# Redesigning a nanobody against a bacterial HNH-domain protein

The target, an HNH nuclease domain-containing protein from Roseobacteraceae: MAQSNEYTTPRWARFKAAIIRRDMGVCQMCGAALVVGRKHHRSAVVDHIRPAVLRPDLFYDPENTRAICKRCHDTDCQRIERRHAGDAEAIARAKSRQHDIGVDGWPL

The starting binder, a 118-residue nanobody: QVKLEESGGGLVQAGGSLRLSCAASGSISSIVLMGWFRQAPGKEREFVADILASSDSTYYADSVKGRFTIYRDNYKNTVYLQMNSLKPEDTAVYYCNAMLKYPPPDYWGQGTQVTVSS

Modelled complex:
Amino acid sequence: MAQSNEYTTPRWARFKAAIIRRDMGVCQMCGAALVVGRKHHRSAVVDHIRPAVLRPDLFYDPENTRAICKRCHDTDCQRIERRHAGDAEAIARAKSRQHDIGVDGWPL
Amino acid sequence: QVKLEESGGGLVQAGGSLRLSCAASGSISSIVLMGWFRQAPGKEREFVADILASSDSTYYADSVKGRFTIYRDNYKNTVYLQMNSLKPEDTAVYYCNAMLKYPPPDYWGQGTQVTVSS
């Protein structure tokens, strides 16, 4: 669901934790160890490869997710999403070009 | 659209073992997480363990780590909870849960009673 409150639900928290464990607590874009349970630029977020606003049917699809750090999410992923606004498949392709980062989202 | 059937509960002495089973049927391709919760009389339902359907990544409540193992049979769409070194405080109704990738509610089994005598 693309509801703004879904991210605060226990259901989302349970799902997010499972994806972080699947990805071994490592940012899938930059390789940094993820921080859990506090605010930090390496804090874990779950990135929707195809953004939830464009593909709400994939919100809980593990194949449409990856664990990344807050820094990668707020910089590289948001840039990719703005560059390809409204085109979920172009966003997905751009995010995957360096395996886990888009062309615009080169790691530092 | 998903039906969950638990089995394997019963009465066992402390230190004993039981294996719970949860067979999923229906629209099972949508299942993201399966797991177990338990509820003792007069207490709130609590998480026990779950497994991510796509990768078999598992997670356990602290109270059961090292004693319980969750695993699944992908061909039968069945999740198992192997419970070893059982204690009287493990006495509860155990519920299977399936989280689907589509919106709520999640699916629950009817529950199976586990009773551990001292």

Residues are numbered sequentially along each chain, not by an antibody scheme. The site on the target had two parts: a helical stretch carrying R11, R14, F15, A18, R21 and R22, and a loop region carrying D57, Y60, D61, P62 and E63. The first was rich in positive charge, while the second mixed acidic side chains with rings.

The starting nanobody reached this site with all three binding loops. In CDR1, V32 lay against target F15 and P62, and L33 against R14 and A18. In CDR2, D50 formed salt bridges with target R14 and R21, while L52 and Y59 rested on R22 and R21, respectively. In CDR3, N97 hydrogen-bonded to target R14, M99 lay across R11 and R14, K101 paired with D61, and D106 paired with R11. The framework's F37 also touched target R14.

Every structure and binding change here was computed, not measured. In each round, a script altered the best design so far, called the parent sequence.

## Round 1

Changing S to V at position 57, in CDR2, was expected to strengthen the complex greatly. The serine had only grazed target R21 and R22, whereas the valine settled against both. Arginine has a hydrocarbon stem beneath its charged tip, and a small nonpolar side chain probably made better use of that surface. V57 joined the parent sequence.

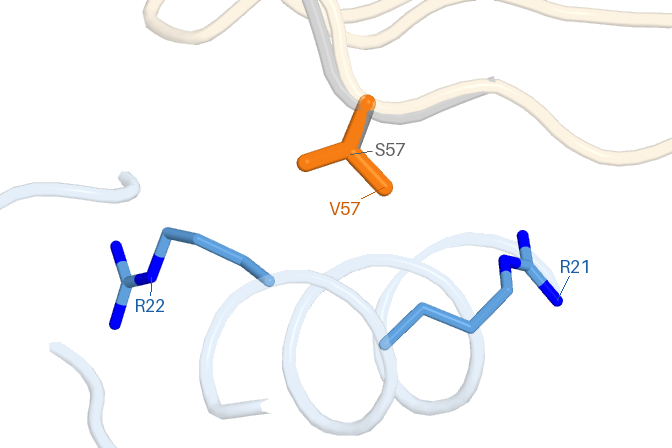
S to V at position 57 beside target R21 and R22, with the old side chain in gray, the new one in orange and target residues in blue. Throughout, dashed lines are the polar contacts of just the one model drawn; a bond that most other predictions lack is treated as absent in the text.

## Round 2

With P to E at position 105, in CDR3, predicted affinity increased. The proline had made no consistent contact, and the glutamate only brushed target R11. More happened nearby: binder K101 and P104 came to rest on target Y60, and binder Y102 on target D57, while the backbone of binder L100 lost its hydrogen bond to R11.

Removing a rigid proline may have let the loop settle differently, and a negative charge may have suited the arginine-rich surroundings. E105 was carried forward.

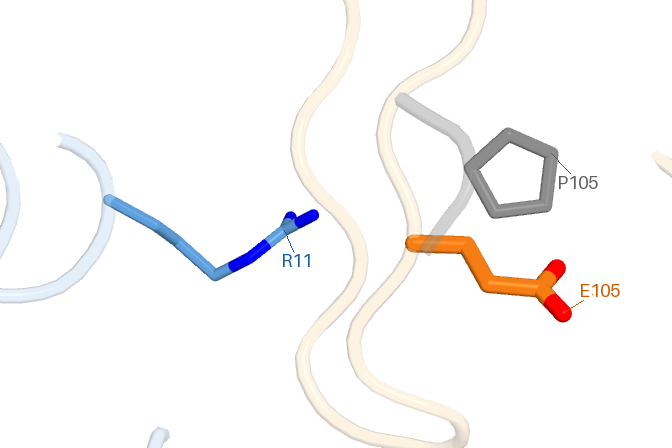
P to E at position 105, shown with target R11.

## Round 3

The variant with Y to F at position 102, in CDR3, performed on par with the parent sequence in the prediction. Both rings lay against target D57. Phenylalanine is tyrosine without the hydroxyl, so that group seemed to add little. The parent sequence kept Y102.

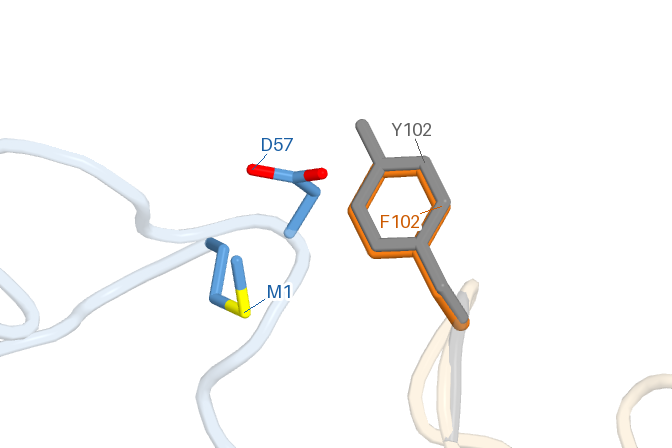
Y to F at position 102, shown with target M1 and D57.

## Round 4

A nanobody with D to N at position 50, in CDR2, was predicted to bind far less avidly than the parent sequence. The aspartate had formed salt bridges with target R14 and R21, but the asparagine made only glancing contact with R14. CDR1 suffered too, as binder V32 left target F15 and binder L33 left A18.

Asparagine is nearly the same shape as aspartate but neutral, which suggests that the charge helped seat this part of the interface. D50 stayed.

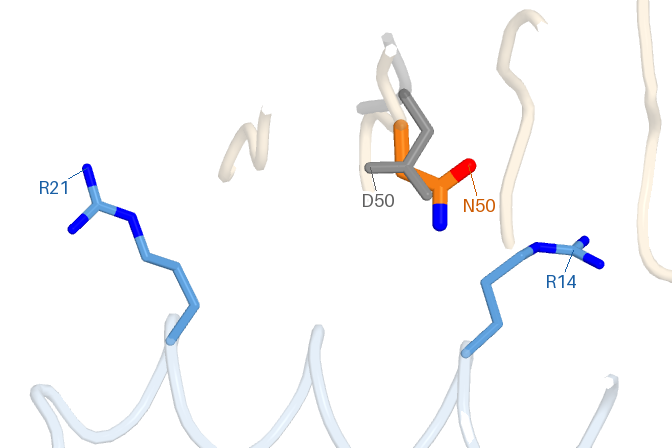
D to N at position 50, shown with target R14 and R21.

## Round 5

Next came S to A at position 55, in CDR2, and the variant and parent sequence were modelled as binding about equally. The serine had lightly touched target R22, and the alanine had no lasting contact. That touch apparently counted for little, and the change was not kept.

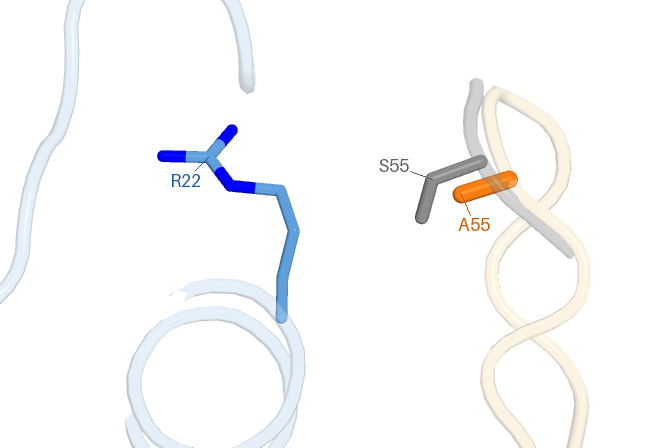
S to A at position 55, shown with target R22.

## Round 6

Two changes together, T to V at position 58 in CDR2 and K to T at position 101 in CDR3, were expected to weaken the complex. Position 58 skimmed target R21 with either residue. At position 101, the lysine had lain along target Y60 and D61 and formed a salt bridge with D61, while the short, neutral threonine kept only Y60.

The lost charge pair was a plausible cause, though this round could not separate the two changes. Neither was kept.

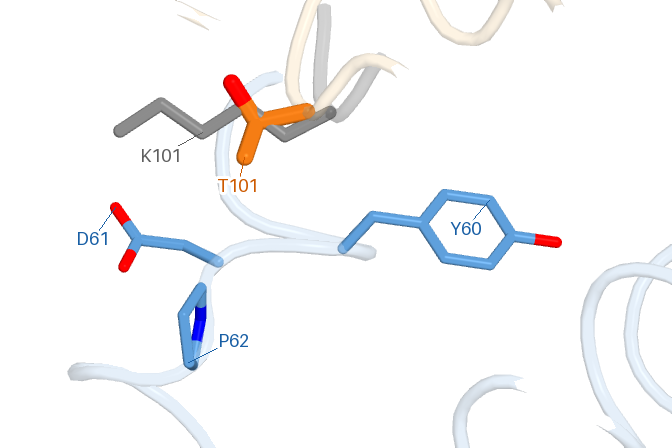
K to T at position 101, shown with target Y60, D61 and P62.

## Round 7

With V to L at position 32 in CDR1 and D to T at position 106 in CDR3, computed affinity fell sharply. The leucine kept the valine's contacts with target F15 and P62 and also reached Y60. The threonine, however, gave up the aspartate's salt bridge and hardly met target R11. Elsewhere, binder L33 lost target A18, M99 lost R14, and K101 no longer lay snugly against D61.

The missing charge, crowding by the larger leucine, or both could have been responsible. The parent sequence stood.

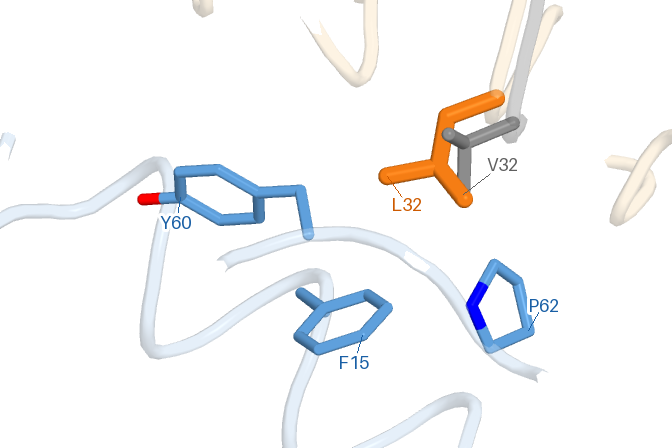
V to L at position 32, shown with target F15, Y60 and P62.

## Round 8

A variant combining L to V at position 100 with Y to F at position 102, both in CDR3, was predicted to perform about as well as the parent sequence. Neither leucine nor valine at position 100 held a contact with the target, and the ring at 102 still rested on target D57. Since F102 alone had made little difference in round 3, the smaller side chain at 100 appeared to be tolerated too. Neither change was adopted.

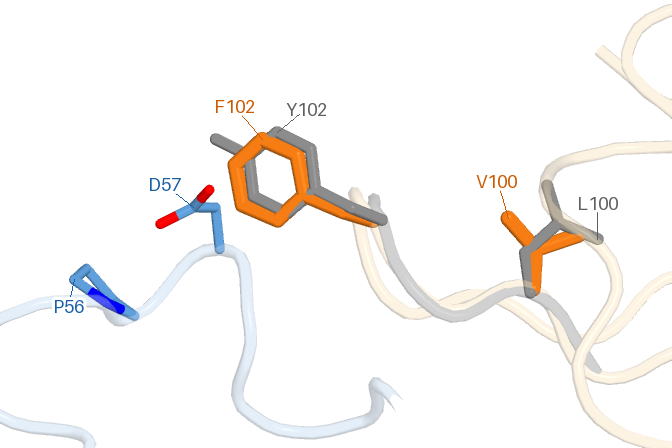
L to V at position 100 and Y to F at position 102, shown with target P56 and D57.

## Round 9

With D to G at position 56 in CDR2 and M to F at position 99 in CDR3, the nanobody was expected to bind more avidly than the parent sequence. Position 56 stayed clear of the target with either residue. The methionine at 99 had touched target R11 and R14, and the phenylalanine added F15 and Y60, spanning both parts of the site. Binder L100 regained its backbone hydrogen bond to target R11, and D106 gained a salt bridge with R14, although V57 slipped off R22.

A flat ring suits a surface of arginines and aromatics, making F99 an appealing explanation. But glycine could also have helped by relaxing CDR2, and neither change was tried alone. Both entered the parent sequence.

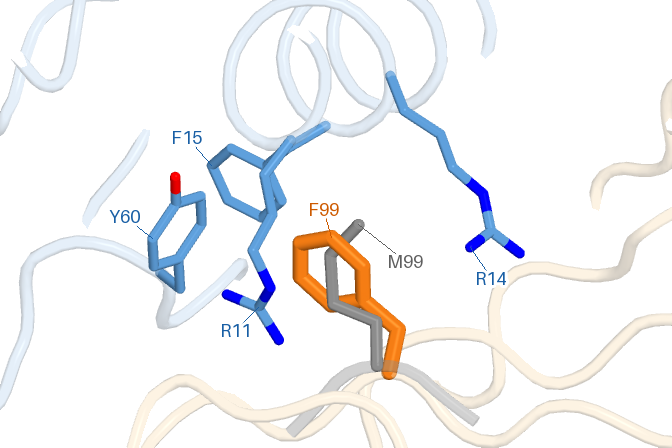
M to F at position 99, shown with target R11, R14, F15 and Y60.

## Round 10

Changing D to E at position 106, in CDR3, gave weaker predicted binding than the parent sequence. The aspartate had bridged target R11 and R14, while the glutamate paired only with R14. Binder F99 lost target R14 and F15, and L100 lost its backbone bond to R11. In exchange, binder P104 gained contact and a backbone bond with R11, and V57 returned to R22.

The charge was the same, so the extra carbon probably put it in a poorer position and disturbed the loop. D106 was retained.

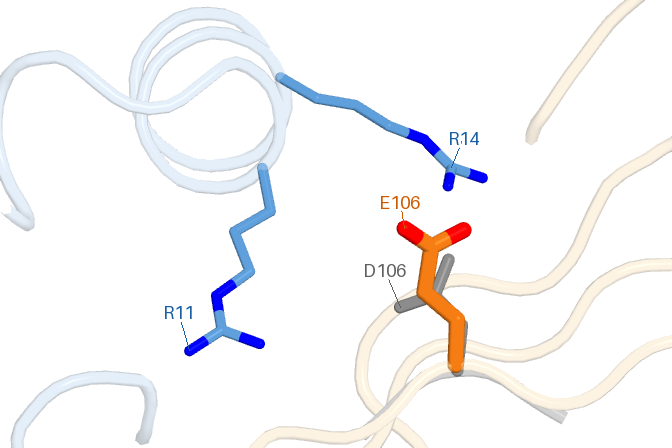
D to E at position 106, shown with target R11 and R14.

## Round 11

The change of L to D at position 33, in CDR1, was expected to weaken the complex severely. The leucine had nestled against target R14 and A18. The variant could not be placed on the target with confidence, so its contacts were unknown. Aspartate might look like a natural partner for R14, but this spot probably needed nonpolar bulk, and burying a charge beside an alanine is costly. L33 stayed.

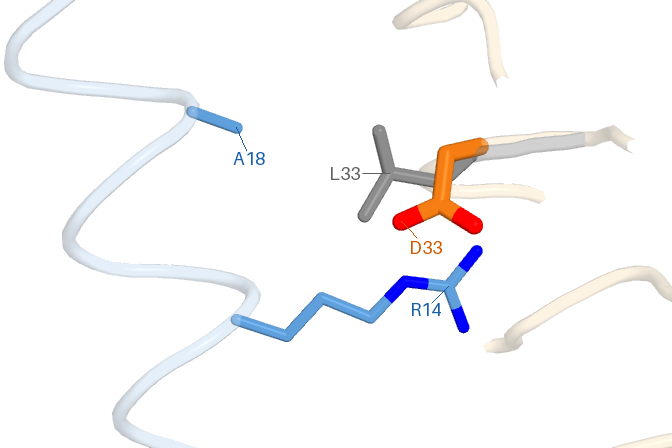
L to D at position 33, with the variant overlaid on the parent sequence's pose beside target R14 and A18.

## Round 12

With S to I at position 54 in CDR2 and Y to H at position 102 in CDR3, predicted affinity decreased steeply. The serine had grazed target P62 and E63, and the isoleucine grazed only E63. The histidine lay on target D57, as the tyrosine had. These small differences did not explain so large a drop, and it could not be assigned to either change. Both were dropped.

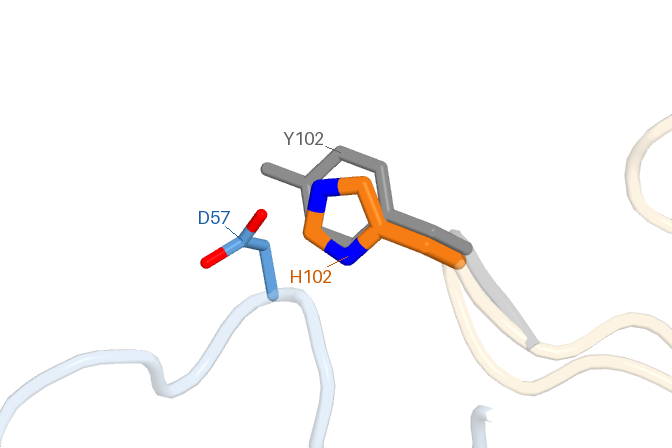
Y to H at position 102, shown with target D57.

## Round 13

In the prediction, the variant with Y to S at position 59, in CDR2, roughly matched the parent sequence. The tyrosine had leaned on target R21, which the serine scarcely reached. Meanwhile, binder T58 formed a backbone hydrogen bond to R21, and V57 regained target R22. These neighbors may have made up for the missing ring. The parent sequence kept Y59.

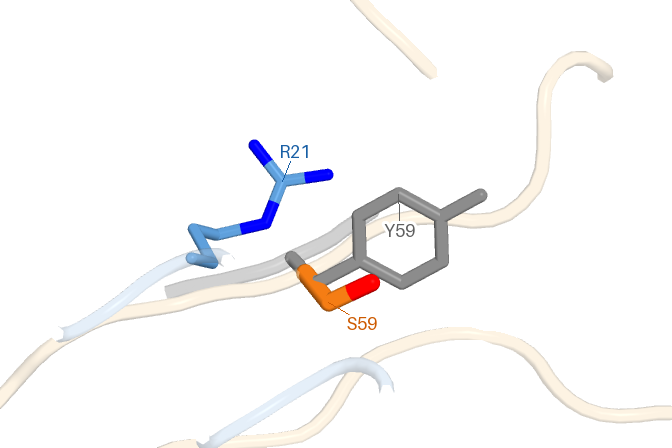
Y to S at position 59, shown with target R21.

## Round 14

A nanobody with D to P at position 50 and S to N at position 54, both in CDR2, was expected to bind much less avidly than the parent sequence. The aspartate's salt bridge with target R14 vanished, as did the serine's light touch on P62 and E63, and neither new residue held a contact. The nanobody shifted on the target, losing the hydrogen bond from its N97 to R14 and the backbone bonds from its L100 and E105 to R11.

Losing D50 fitted the result of round 4, though proline's backbone constraints or N54 could have contributed. The parent sequence was unchanged.

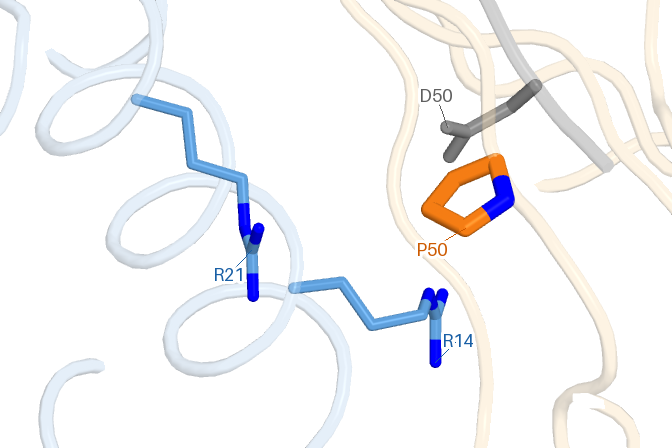
D to P at position 50, shown with target R14 and R21.

## Round 15

With K to D at position 101, in CDR3, the variant was modelled as a weaker binder than the parent sequence. The aspartate still touched target Y60, but the lysine's salt bridge with target D61 gave way to two negative charges close together. Along with round 6, this suggested that the position benefits from a positive side chain long enough to reach D61. K101 stayed.

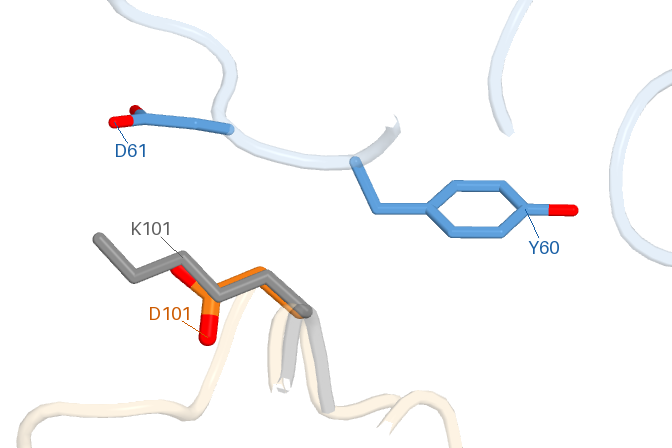
K to D at position 101, shown with target Y60 and D61.

## Round 16

Pairing L to Q at position 33 in CDR1 with D to E at position 50 in CDR2 was expected to weaken the complex greatly. The leucine had covered target R14 and A18, and the aspartate had paired with R14, but no reliable arrangement emerged for the variant. Glutamine put a polar group in a nonpolar spot, and glutamate moved the charge farther out. Either could have disrupted the fit around R14, and neither was kept.

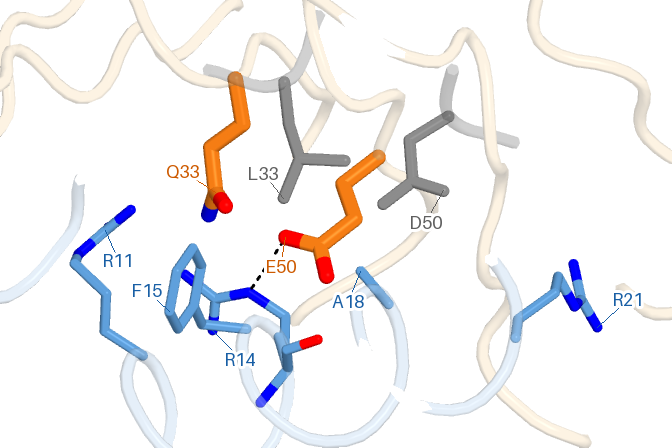
L to Q at position 33 and D to E at position 50, shown with target R11, R14, F15, A18 and R21.

## Round 17

After F to G at position 99, in CDR3, computed affinity dropped dramatically. The phenylalanine had touched target R11, R14, F15 and Y60, whereas the glycine variant's placement was too uncertain to interpret. Removing the side chain probably left a hole in the middle of the interface, and may also have loosened the loop. F99 remained.

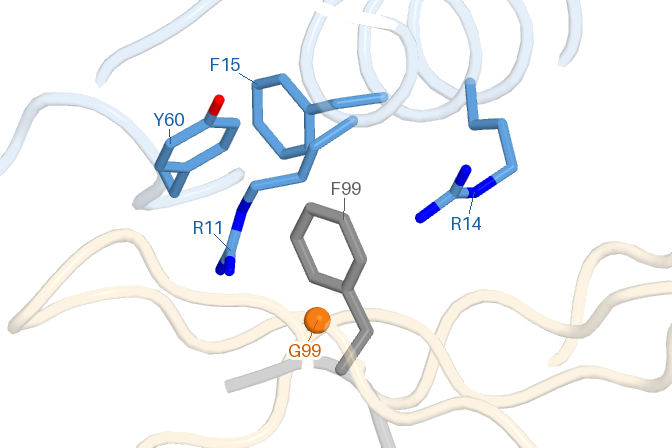
F to G at position 99, shown with target R11, R14, F15 and Y60.

## Round 18

The variant with N to W at position 97, in CDR3, was predicted to perform far worse than the parent sequence. The tryptophan pressed against target R14 in place of the asparagine's hydrogen bond. At the same time, R14 lost its salt bridge with binder D50 and its contacts with binder F37 and F99. The large ring seemed to crowd out the arginine's other partners, and N97 was retained.

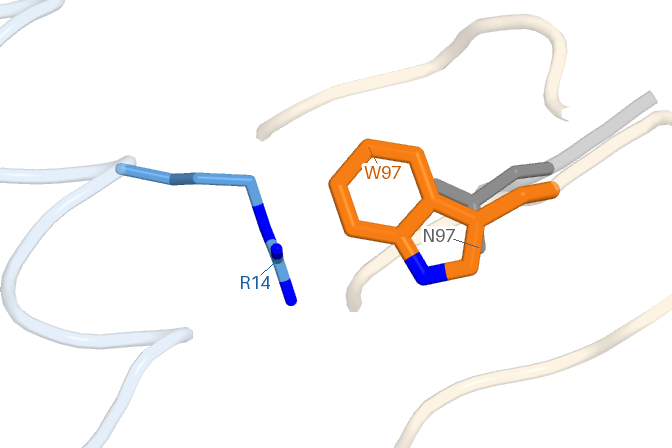
N to W at position 97, shown with target R14.

## The best design

The best design was the parent sequence established in round 9: QVKLEESGGGLVQAGGSLRLSCAASGSISSIVLMGWFRQAPGKEREFVADILASSGVTYYADSVKGRFTIYRDNYKNTVYLQMNSLKPEDTAVYYCNAFLKYPPEDYWGQGTQVTVSS

It carried four changes: D to G at position 56, S to V at position 57, M to F at position 99 and P to E at position 105. Its modelled interface was a confident one, and it was predicted to bind far better than the starting nanobody.

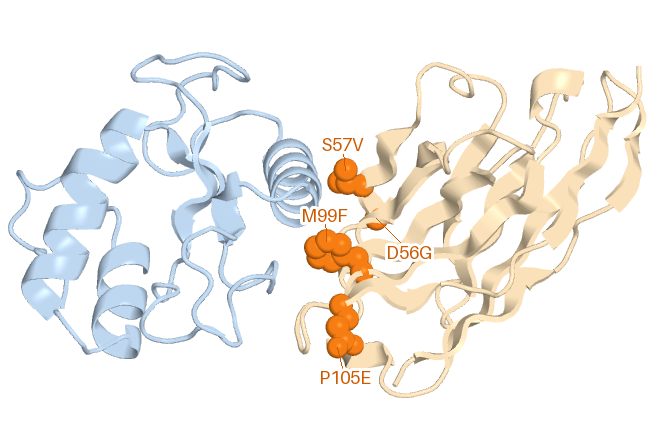
The whole final complex, with the target in pale blue, the binder in pale orange and the side chains that differ from the start as orange spheres.

## What this target wants from a binder

The predictions favor a binder built around target R14, with each partner suited to its place: aspartates at 50 and 106 for salt bridges, a compact hydrogen-bonding side chain at 97, and nonpolar cover from L33 and F37. The aspartate at 106 also serves target R11, where the longer glutamate fell short.

They also favor a large hydrophobic side chain at binder position 99, with phenylalanine reaching target R11, R14, F15 and Y60, although its advantage over methionine was never isolated. Farther out, they favor valine at 57 beside target R21, lysine at 101 opposite target D61, and glutamate over proline at 105. Binder positions 55, 59 and 100 tolerated smaller residues, and 102 tolerated phenylalanine.

The changes to avoid, by these predictions, are removing the charge at 50, making 33 polar, emptying 99, crowding 97 and placing an acid at 101. Even against so many arginines, negative charge appeared useful only in the right places, with nonpolar packing needed alongside it.